The site on this Sel1 repeat family protein from Rhodospirillales poses a mixed chemical problem. Its helices expose aromatic and aliphatic side chains among charged ones, so a binder has to cover a greasy surface while accommodating the acids and bases around it.

The target's sequence is: MRDDFRGNPLWDYRHHKAARMHFKTDNGERLDDIRRRALTVLRSYCEGATLGTEEIAGPLWALVDVTHGSQSVKGACDWFRVAAAYGEDEELRRALLAEAYGKIERALRCYL

The binder is a nanobody (VHH) that starts as: QVQLVESGGALVQPGGSLRLSCAASGFTSEIPLARWYRQAPGKEREWVAGMIPRIGKTSYEDSVKGRFTISRDDARNTVYLQMNSLKPEDTAVYYCNVLQDGDYWGQGTQVTVSS

Structure prediction before any mutation:
């Protein structure tokens, strides 16, 4: 059978309530500010910051939430999830992270 | 239904070559990462090669660099592993893997390198 990552906050990021606790939003916080804060965290991870799975899952959840489940944003965030989970080869991981981050940025521009 | 089917495993002499195929079907979105693993008897499964199909970026475990090449056929959704200069230590069951919304594995194909 196929392995999947059920129960892992990173793989369940869209449904995992604990991910929300690691990326809190205030009532009244503007969508643009939420988006910028989320991208800042994800970019820092691409640049080498050490983050746990919930610290990555939270921003991914937030981006999907503030775009009301946009399919392009979901797809891009799912790519980031793959990149973040990959551990066998750092060269491929870095390349995949860069691709995933770029997909997220493009999806957010086209959405808005 | 997502399915990966490997083929091409065989018995071959040292110095020989083989090409493994992995036919992928049932995926509804672009595959982010395709990989080959192998498992020799009594050993843990180990990563051999990987690629990002979208951009063609590849990488290899050190012991196979220069001998093995991962590639794909865009038209047929098939990933290949070309194995040249085969050695007895390459003997293993080879598995195709796709990492997407989880790990997807084929059932494996046996490669045996023996004189």
């Amino acid at each position: 059978m196929r392995d999947d990552f059920r129960g892992n906050p990173l793989w369940d990021y869209r449904h995992h309530k604990a991910a929300r606790m690691h990326f809190k939003t205030d009532n009244g916080e503007r969508l643009d500010d939420i988006r910028r804060r989320a991208l800042t965290v994800l970019r820092s991870y691409c640049e080498g910051a050490t983050l746990g799975t919930e610290e990555i899952a939270g921003p991914l959840w937030a981006l999907v939430d503030v775009t009301h489940g946009s399919q392009s944003v979901k797809g891009a965030c799912d790519w980031f999830r793959v990149a973040a989970a990959y551990g066998e080869d750092e060269e491929l991981r870095r390349a995949l992270l860069a691709e995933a981050y770029g997909k997220i940025e493009r999806a957010l521009r086209c959405y808005l | 239904q997502v399915q990966l089917v490997e083929s091409g495993g065989a018995l071959v002499q040292p110095g020989g070559s083989l090409r493994l195929s992995c036919a992928a079907s049932g995926f509804t979105s672009e595959i982010p990462l395709a990989r080959w693993y192998r498992q020799a008897p009594g050993k843990e499964r180990e990563w051999v090669a990987g690629m990002i199909p979208r951009i063609g970026k590849t990488s290899y475990e050190d012991s196979v660099k220069g001998r093995f090449t991962i590639s794909r056929d865009d038209a047929r959704n098939t990933v290949y592993l070309q194995m040249n200069s085969l050695k007895p230590e390459d003997t293993a069951v080879y598995y195709c893997n796709v990492l997407q919304d989880g790990d997807y594995w084929g059932q494996g194909t046996q490669v045996t390198v023996s004189s």

Residues are numbered sequentially along each chain, not by an antibody scheme, and all mutations are in the binder. The structures and effects described here come from a structural model and, though plausible, have not been checked by experiment. Each mutant is made from and compared with the incumbent, the best design so far.

What does D103→E do in CDR3? The aspartate rests against target D3 and F5 and shares a backbone hydrogen bond with D3, bringing like charges close. The mutation is predicted to boost binding and is carried forward. The glutamate keeps no lasting contact, so the benefit may come from easing repulsion.

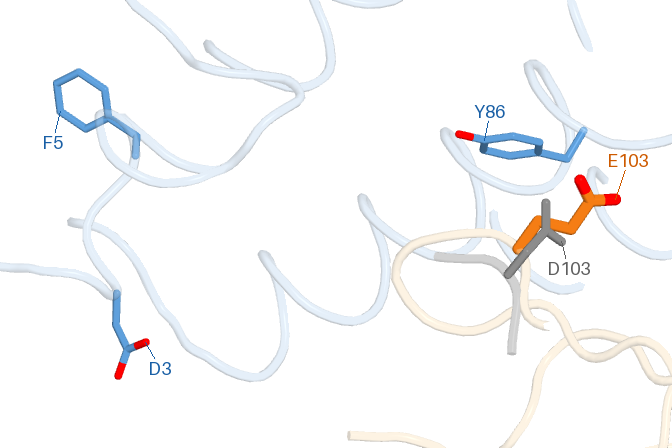
D103→E is shown with the old side chain gray, the new one orange, and target D3, F5 and Y86 blue. Dashes in these pictures mark polar contacts in a single prediction; some don't hold up in repeat predictions, and the text doesn't count them.

How does T28→I + P32→L fare in CDR1? T28 has no settled partner, while P32 lies against target W79. The result is a large predicted loss. I28 remains unengaged, and L32 reaches target W79, V82 and L96, but binder K57 loses touch with target A95. Proline's rigidity may help shape the loop, though either mutation could be responsible.

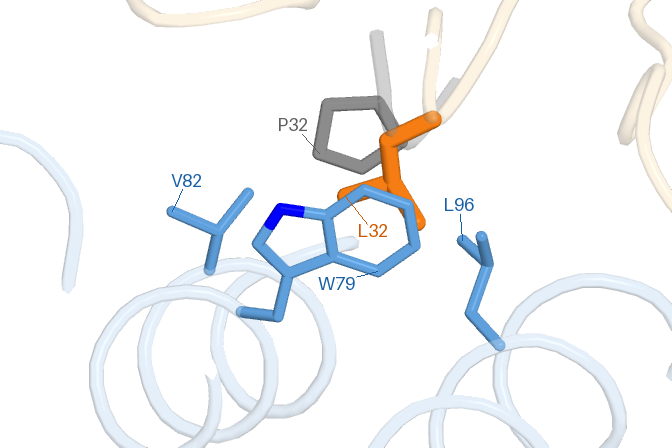
P32→L is shown with target W79, V82 and L96.

What follows from E30→F + G50→Q? E30 in CDR1 leans on target W79, and G50 in CDR2 grazes target L92. This mutant is expected to be a much weaker binder. The model cannot place it reliably, so its contacts offer no explanation.

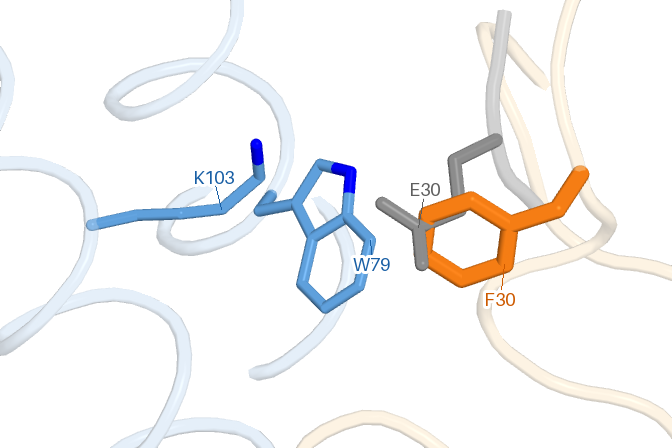
E30→F is overlaid on the incumbent's pose beside target W79 and K103.

What about G50→S + L99→A? G50 only brushes target L92, while L99 in CDR3 sits against target V82. The pair brings a predicted gain, and both mutations join E103 in the incumbent. S50 meets target Y86 and hydrogen-bonds to it, and A99 still touches V82. Elsewhere, binder D101 gains a backbone hydrogen bond to target R2, and E103 gains one to target D3 along with contact with target F5. The added hydroxyl may anchor CDR2 while the smaller alanine lets CDR3 settle, but their contributions cannot be separated.

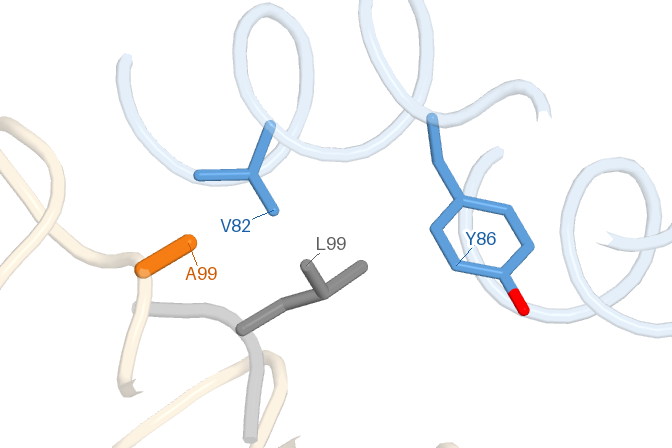
L99→A is shown with target V82 and Y86.

Does E103→S make a difference? The glutamate now bonds backbone to backbone with target D3 and lies against target F5. Predicted binding is about the same, and E103 stays. Serine keeps both interactions, suggesting that they need neither a long side chain nor a charge.

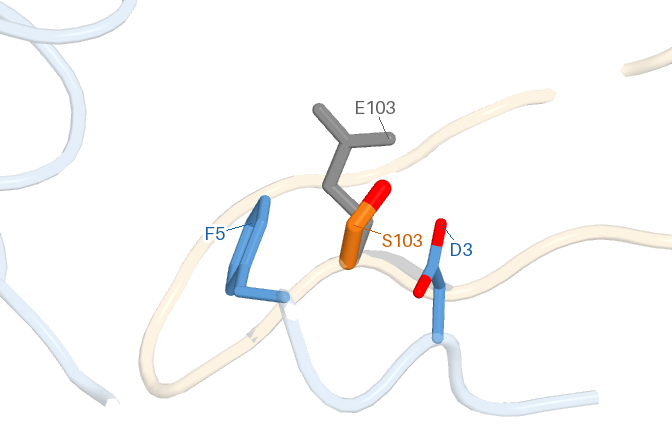
E103→S is shown with target D3 and F5.

How does CDR2 respond to S50→N + T58→S? S50 hydrogen-bonds to target Y86, and T58 skims target L92. The change is predicted to diminish binding sharply. No dependable complex emerges. Asparagine may be too large for the space beside Y86, although its effect is not isolated.

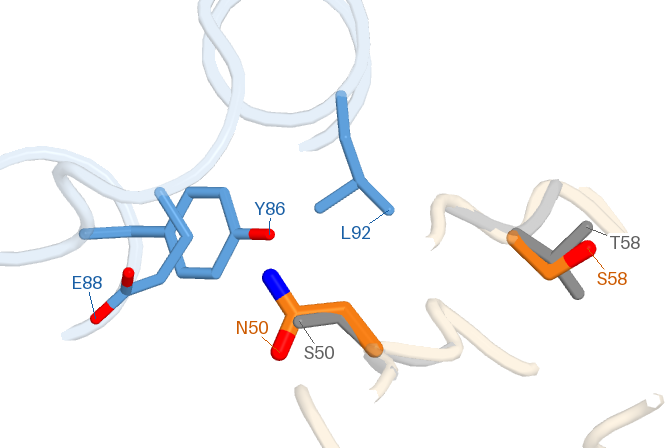
S50→N + T58→S is overlaid on the incumbent's pose beside target Y86, E88 and L92.

What happens with I52→T + R54→L, also in CDR2? I52 covers target L92, A95 and L96. R54 lies along target W79 and forms a salt bridge with target E99, though near the target's positive R106. This is a far poorer predicted binder, and its placement is uncertain. Putting a polar group on a greasy patch and removing a charge pair could each be costly.

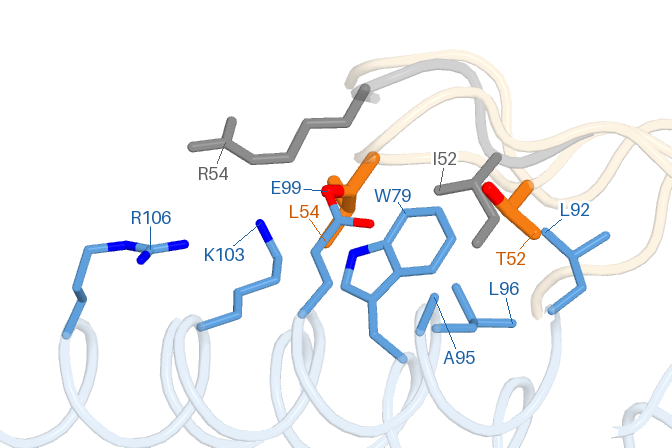
I52→T + R54→L is shown with target W79, L92, A95, L96, E99, K103 and R106.

What is the effect of S50→Y + M51→L? S50 is bonded to target Y86, whereas M51 has only glancing contact with target L92. Together they are expected to reduce affinity greatly. The model finds no convincing arrangement. Crowding is plausible, since the mutants with glutamine or asparagine at binder position 50 also suffer, but each carries a second mutation.

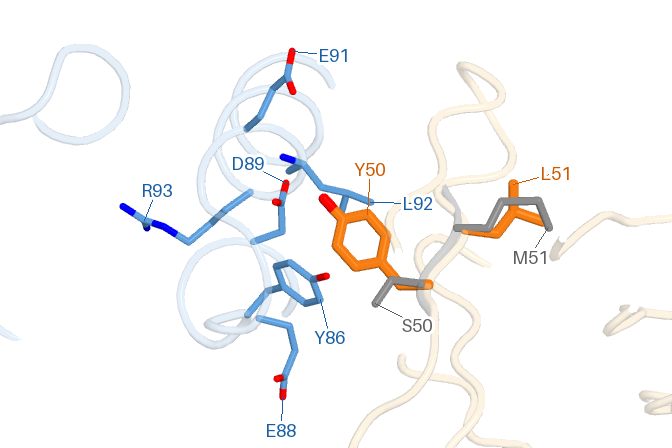
S50→Y + M51→L is overlaid on the incumbent's pose beside target Y86, E88, D89, E91, L92 and R93.

Where does P32→M + S59→P lead? P32 nestles against target W79 and V82, while S59 in CDR2 hydrogen-bonds to target D89 and touches target L92. A large predicted loss follows, with no trustworthy structure to inspect. Proline at 59 removes a hydroxyl and a backbone hydrogen-bond donor, and either mutation might alter the backbone's shape.

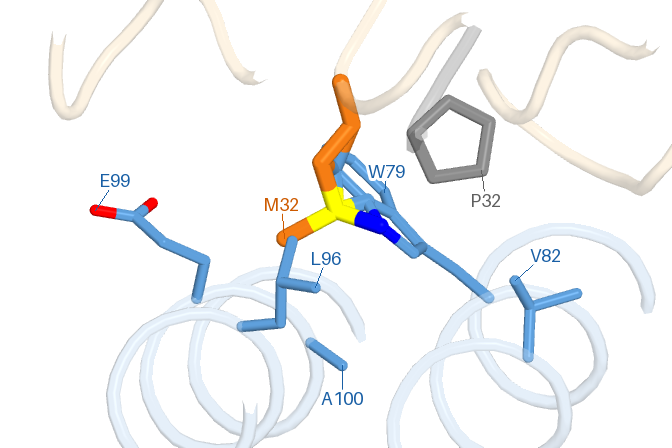
P32→M is shown with target W79, V82, L96, E99 and A100.

How does L33→F + S50→A compare? L33 in CDR1 fits among target V82, Y86 and L96, and S50 offers Y86 a hydrogen bond. The mutant is expected to bind much more weakly. F33 keeps leucine's partners and adds target L92, but A50 loses the bond and scarcely reaches Y86 and L92. The binder shifts, and CDR3 loses its backbone bonds to target R2 and D3 and its contact with target F5. The larger ring, the missing hydroxyl or both may unseat it.

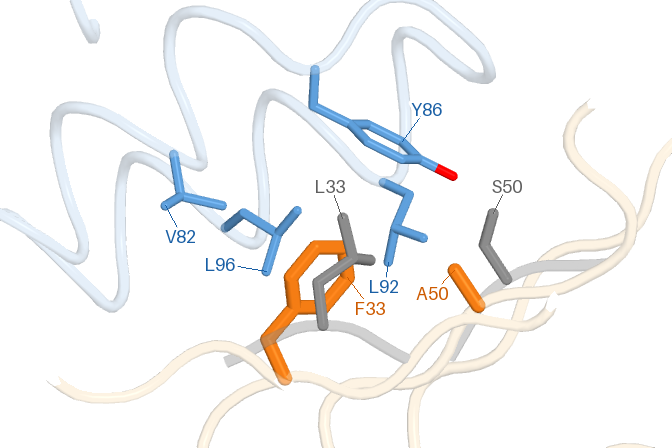
L33→F + S50→A is shown with target V82, Y86, L92 and L96.

What does A99→F do alone? The alanine touches target V82. The mutation is predicted to diminish binding. Phenylalanine still meets V82, but binder D101 and E103 lose their backbone bonds, and binder Y104 parts from target R2. Bulk here probably holds CDR3 away from the target's N-terminal segment, which fits the absence of those bonds just before leucine gives way to alanine.

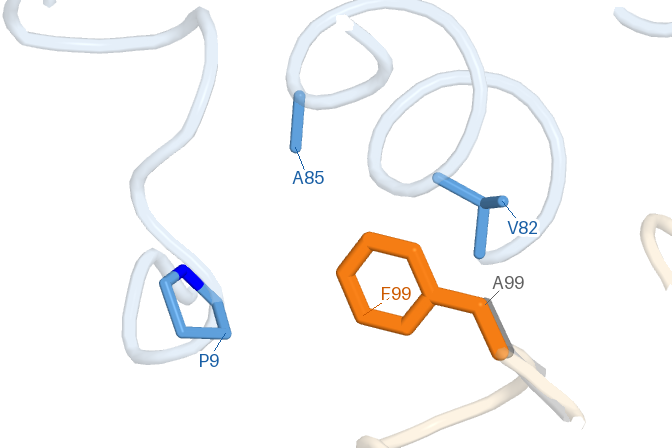
A99→F is shown with target P9, V82 and A85.

And what of S59→L + A99→F? S59 hydrogen-bonds to target D89 and abuts target L92, and A99 meets target V82. Here the predicted loss is large, and the model cannot settle on a binding mode. Because A99→F alone costs less, leucine at 59 appears to add harm, perhaps by leaving the target's carboxylate without its polar partner.

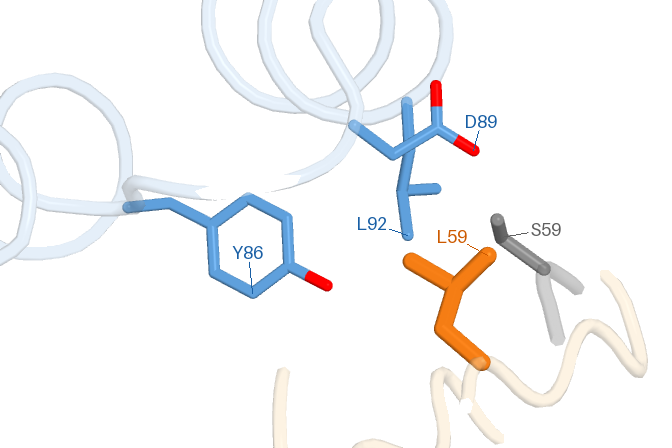
S59→L is shown with target Y86, D89 and L92.

Does D101→N alter the picture? This CDR3 aspartate has a backbone hydrogen bond with target R2. Expected affinity is essentially unchanged, so the incumbent stands. Asparagine preserves the bond, and binder W105 gains one to target D3. The negative charge at 101 seems dispensable.

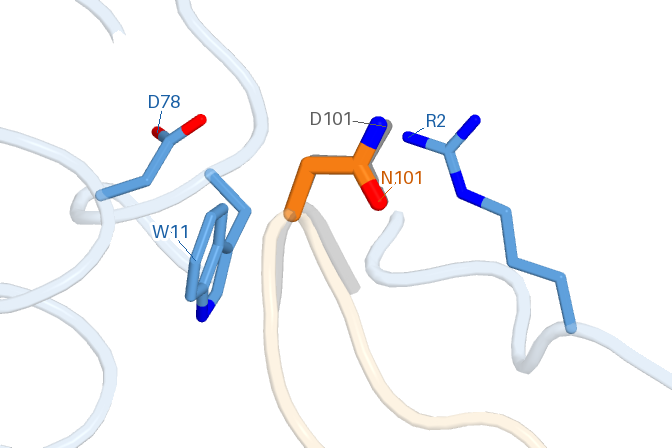
D101→N is shown with target R2, W11 and D78.

What if the mutation is D101→E? The starting contact is again the backbone bond to target R2. There is no clear predicted gain or loss, and D101 is kept. Glutamate merely brushes target W11, D78 and R81, and the bond between binder E103 and target D3 also disappears. These backbone bonds may therefore be only part of the story at position 99.

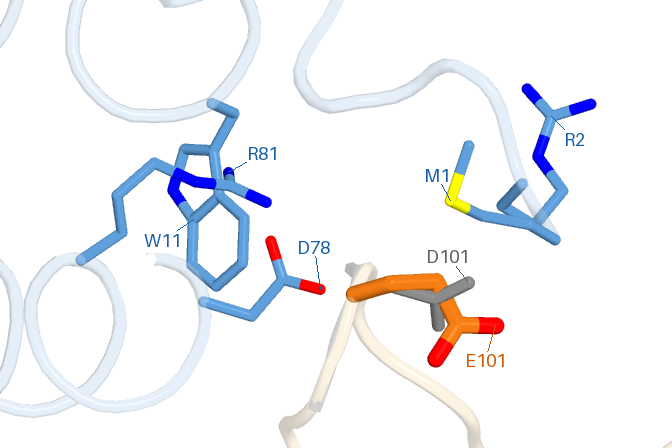
D101→E is shown with target M1, R2, W11, D78 and R81.

How does the interface take I52→Y? The isoleucine sits on target L92, A95 and L96. Tyrosine is expected to reduce affinity severely. The binder no longer has a well-defined position, plausibly because a long ring with a polar tip fits poorly on this aliphatic patch.

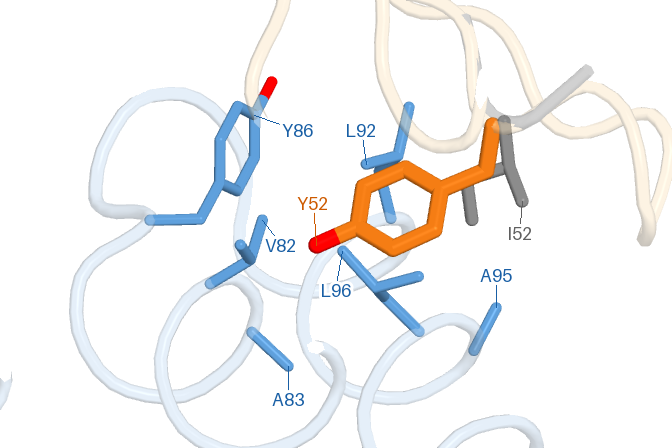
I52→Y is overlaid on the incumbent's pose beside target V82, A83, Y86, L92, A95 and L96.

What comes of Y104→E in CDR3? The tyrosine lies against target R2. Predicted binding holds roughly level, and the mutation is not adopted. Glutamate finds no stable partner, and CDR3 loses its links to target R2, D3 and F5. Binder Q100 gains a backbone hydrogen bond to target R81, which may compensate.

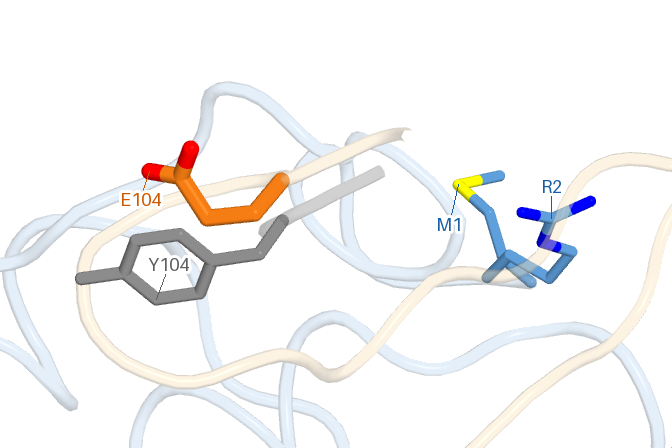
Y104→E is shown with target M1 and R2.

Does Q100→N matter? This CDR3 glutamine lightly touches target W11, D78 and V82. The mutant is a comparable predicted binder, leaving the incumbent in place. Asparagine skims the same residues plus target R81, and binder E30 gains a backbone hydrogen bond to target W79. Position 100 seems too loosely engaged for the shortening to count.

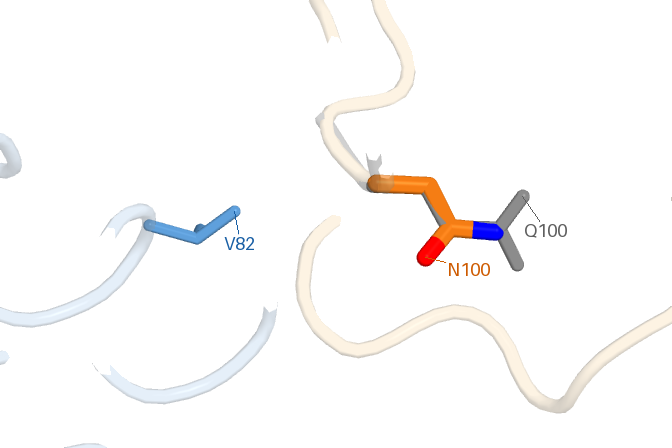
Q100→N is shown with target V82.

What does Y104→F change? The tyrosine's partner is target R2. Modelled affinity hardly moves, and Y104 remains. Phenylalanine makes the same contact, suggesting that the hydroxyl adds little.

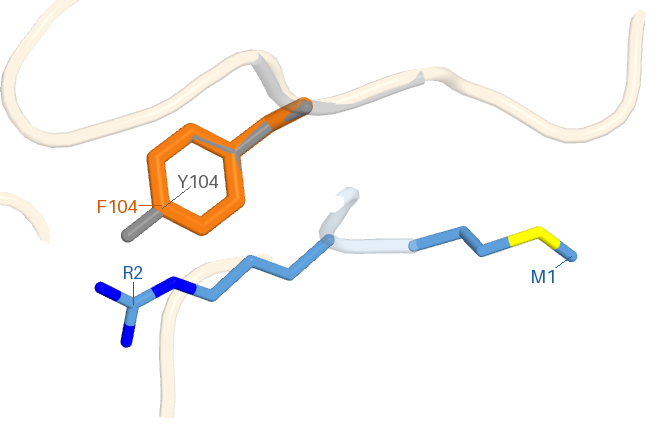
Y104→F is shown with target M1 and R2.

The best design overall carries G50→S + L99→A + D103→E. It is a far better predicted binder than the starting nanobody, and its interface is modelled with confidence.

Its sequence is: QVQLVESGGALVQPGGSLRLSCAASGFTSEIPLARWYRQAPGKEREWVASMIPRIGKTSYEDSVKGRFTISRDDARNTVYLQMNSLKPEDTAVYYCNVAQDGEYWGQGTQVTVSS

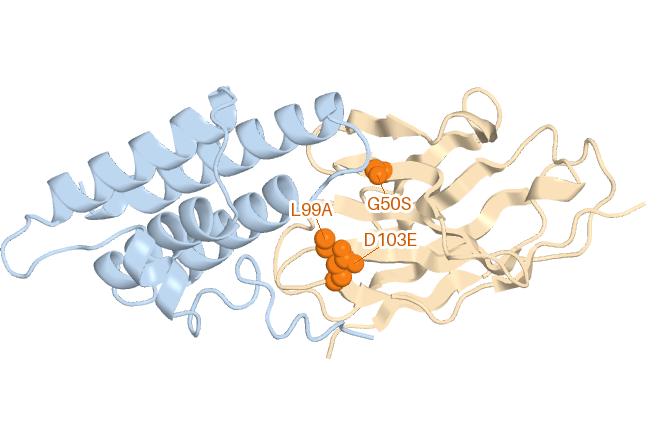
The whole final complex is shown with the target pale blue, the binder pale orange, and side chains that differ from the start as orange spheres.

The predictions favor a binder that covers the target's hydrophobic face with compact nonpolar side chains: P32 on target W79 and V82, L33 among target V82, Y86 and L96, and I52 on target L92, A95 and L96. Beside them, they favor a small hydrogen-bonding residue at binder position 50 for target Y86, and another at 59 for target D89. Serine serves at both. In the final model, binder E30, R54 and K57 also form salt bridges with target K103, E99 and E91 respectively, though no mutant isolates their value.

In CDR3, the predictions prefer alanine to phenylalanine at 99, and glutamate or serine to the original aspartate at 103. Positions 100, 101 and 104 tolerate the substitutions tried. The clearest things to avoid are aromatic bulk at 52 and 99. Paired mutations also caution against enlarging 33 or 50, replacing the proline at 32, or removing the hydroxyl at 50 or 59. On this target, a side chain that reaches more residues does not necessarily make a stronger predicted binder.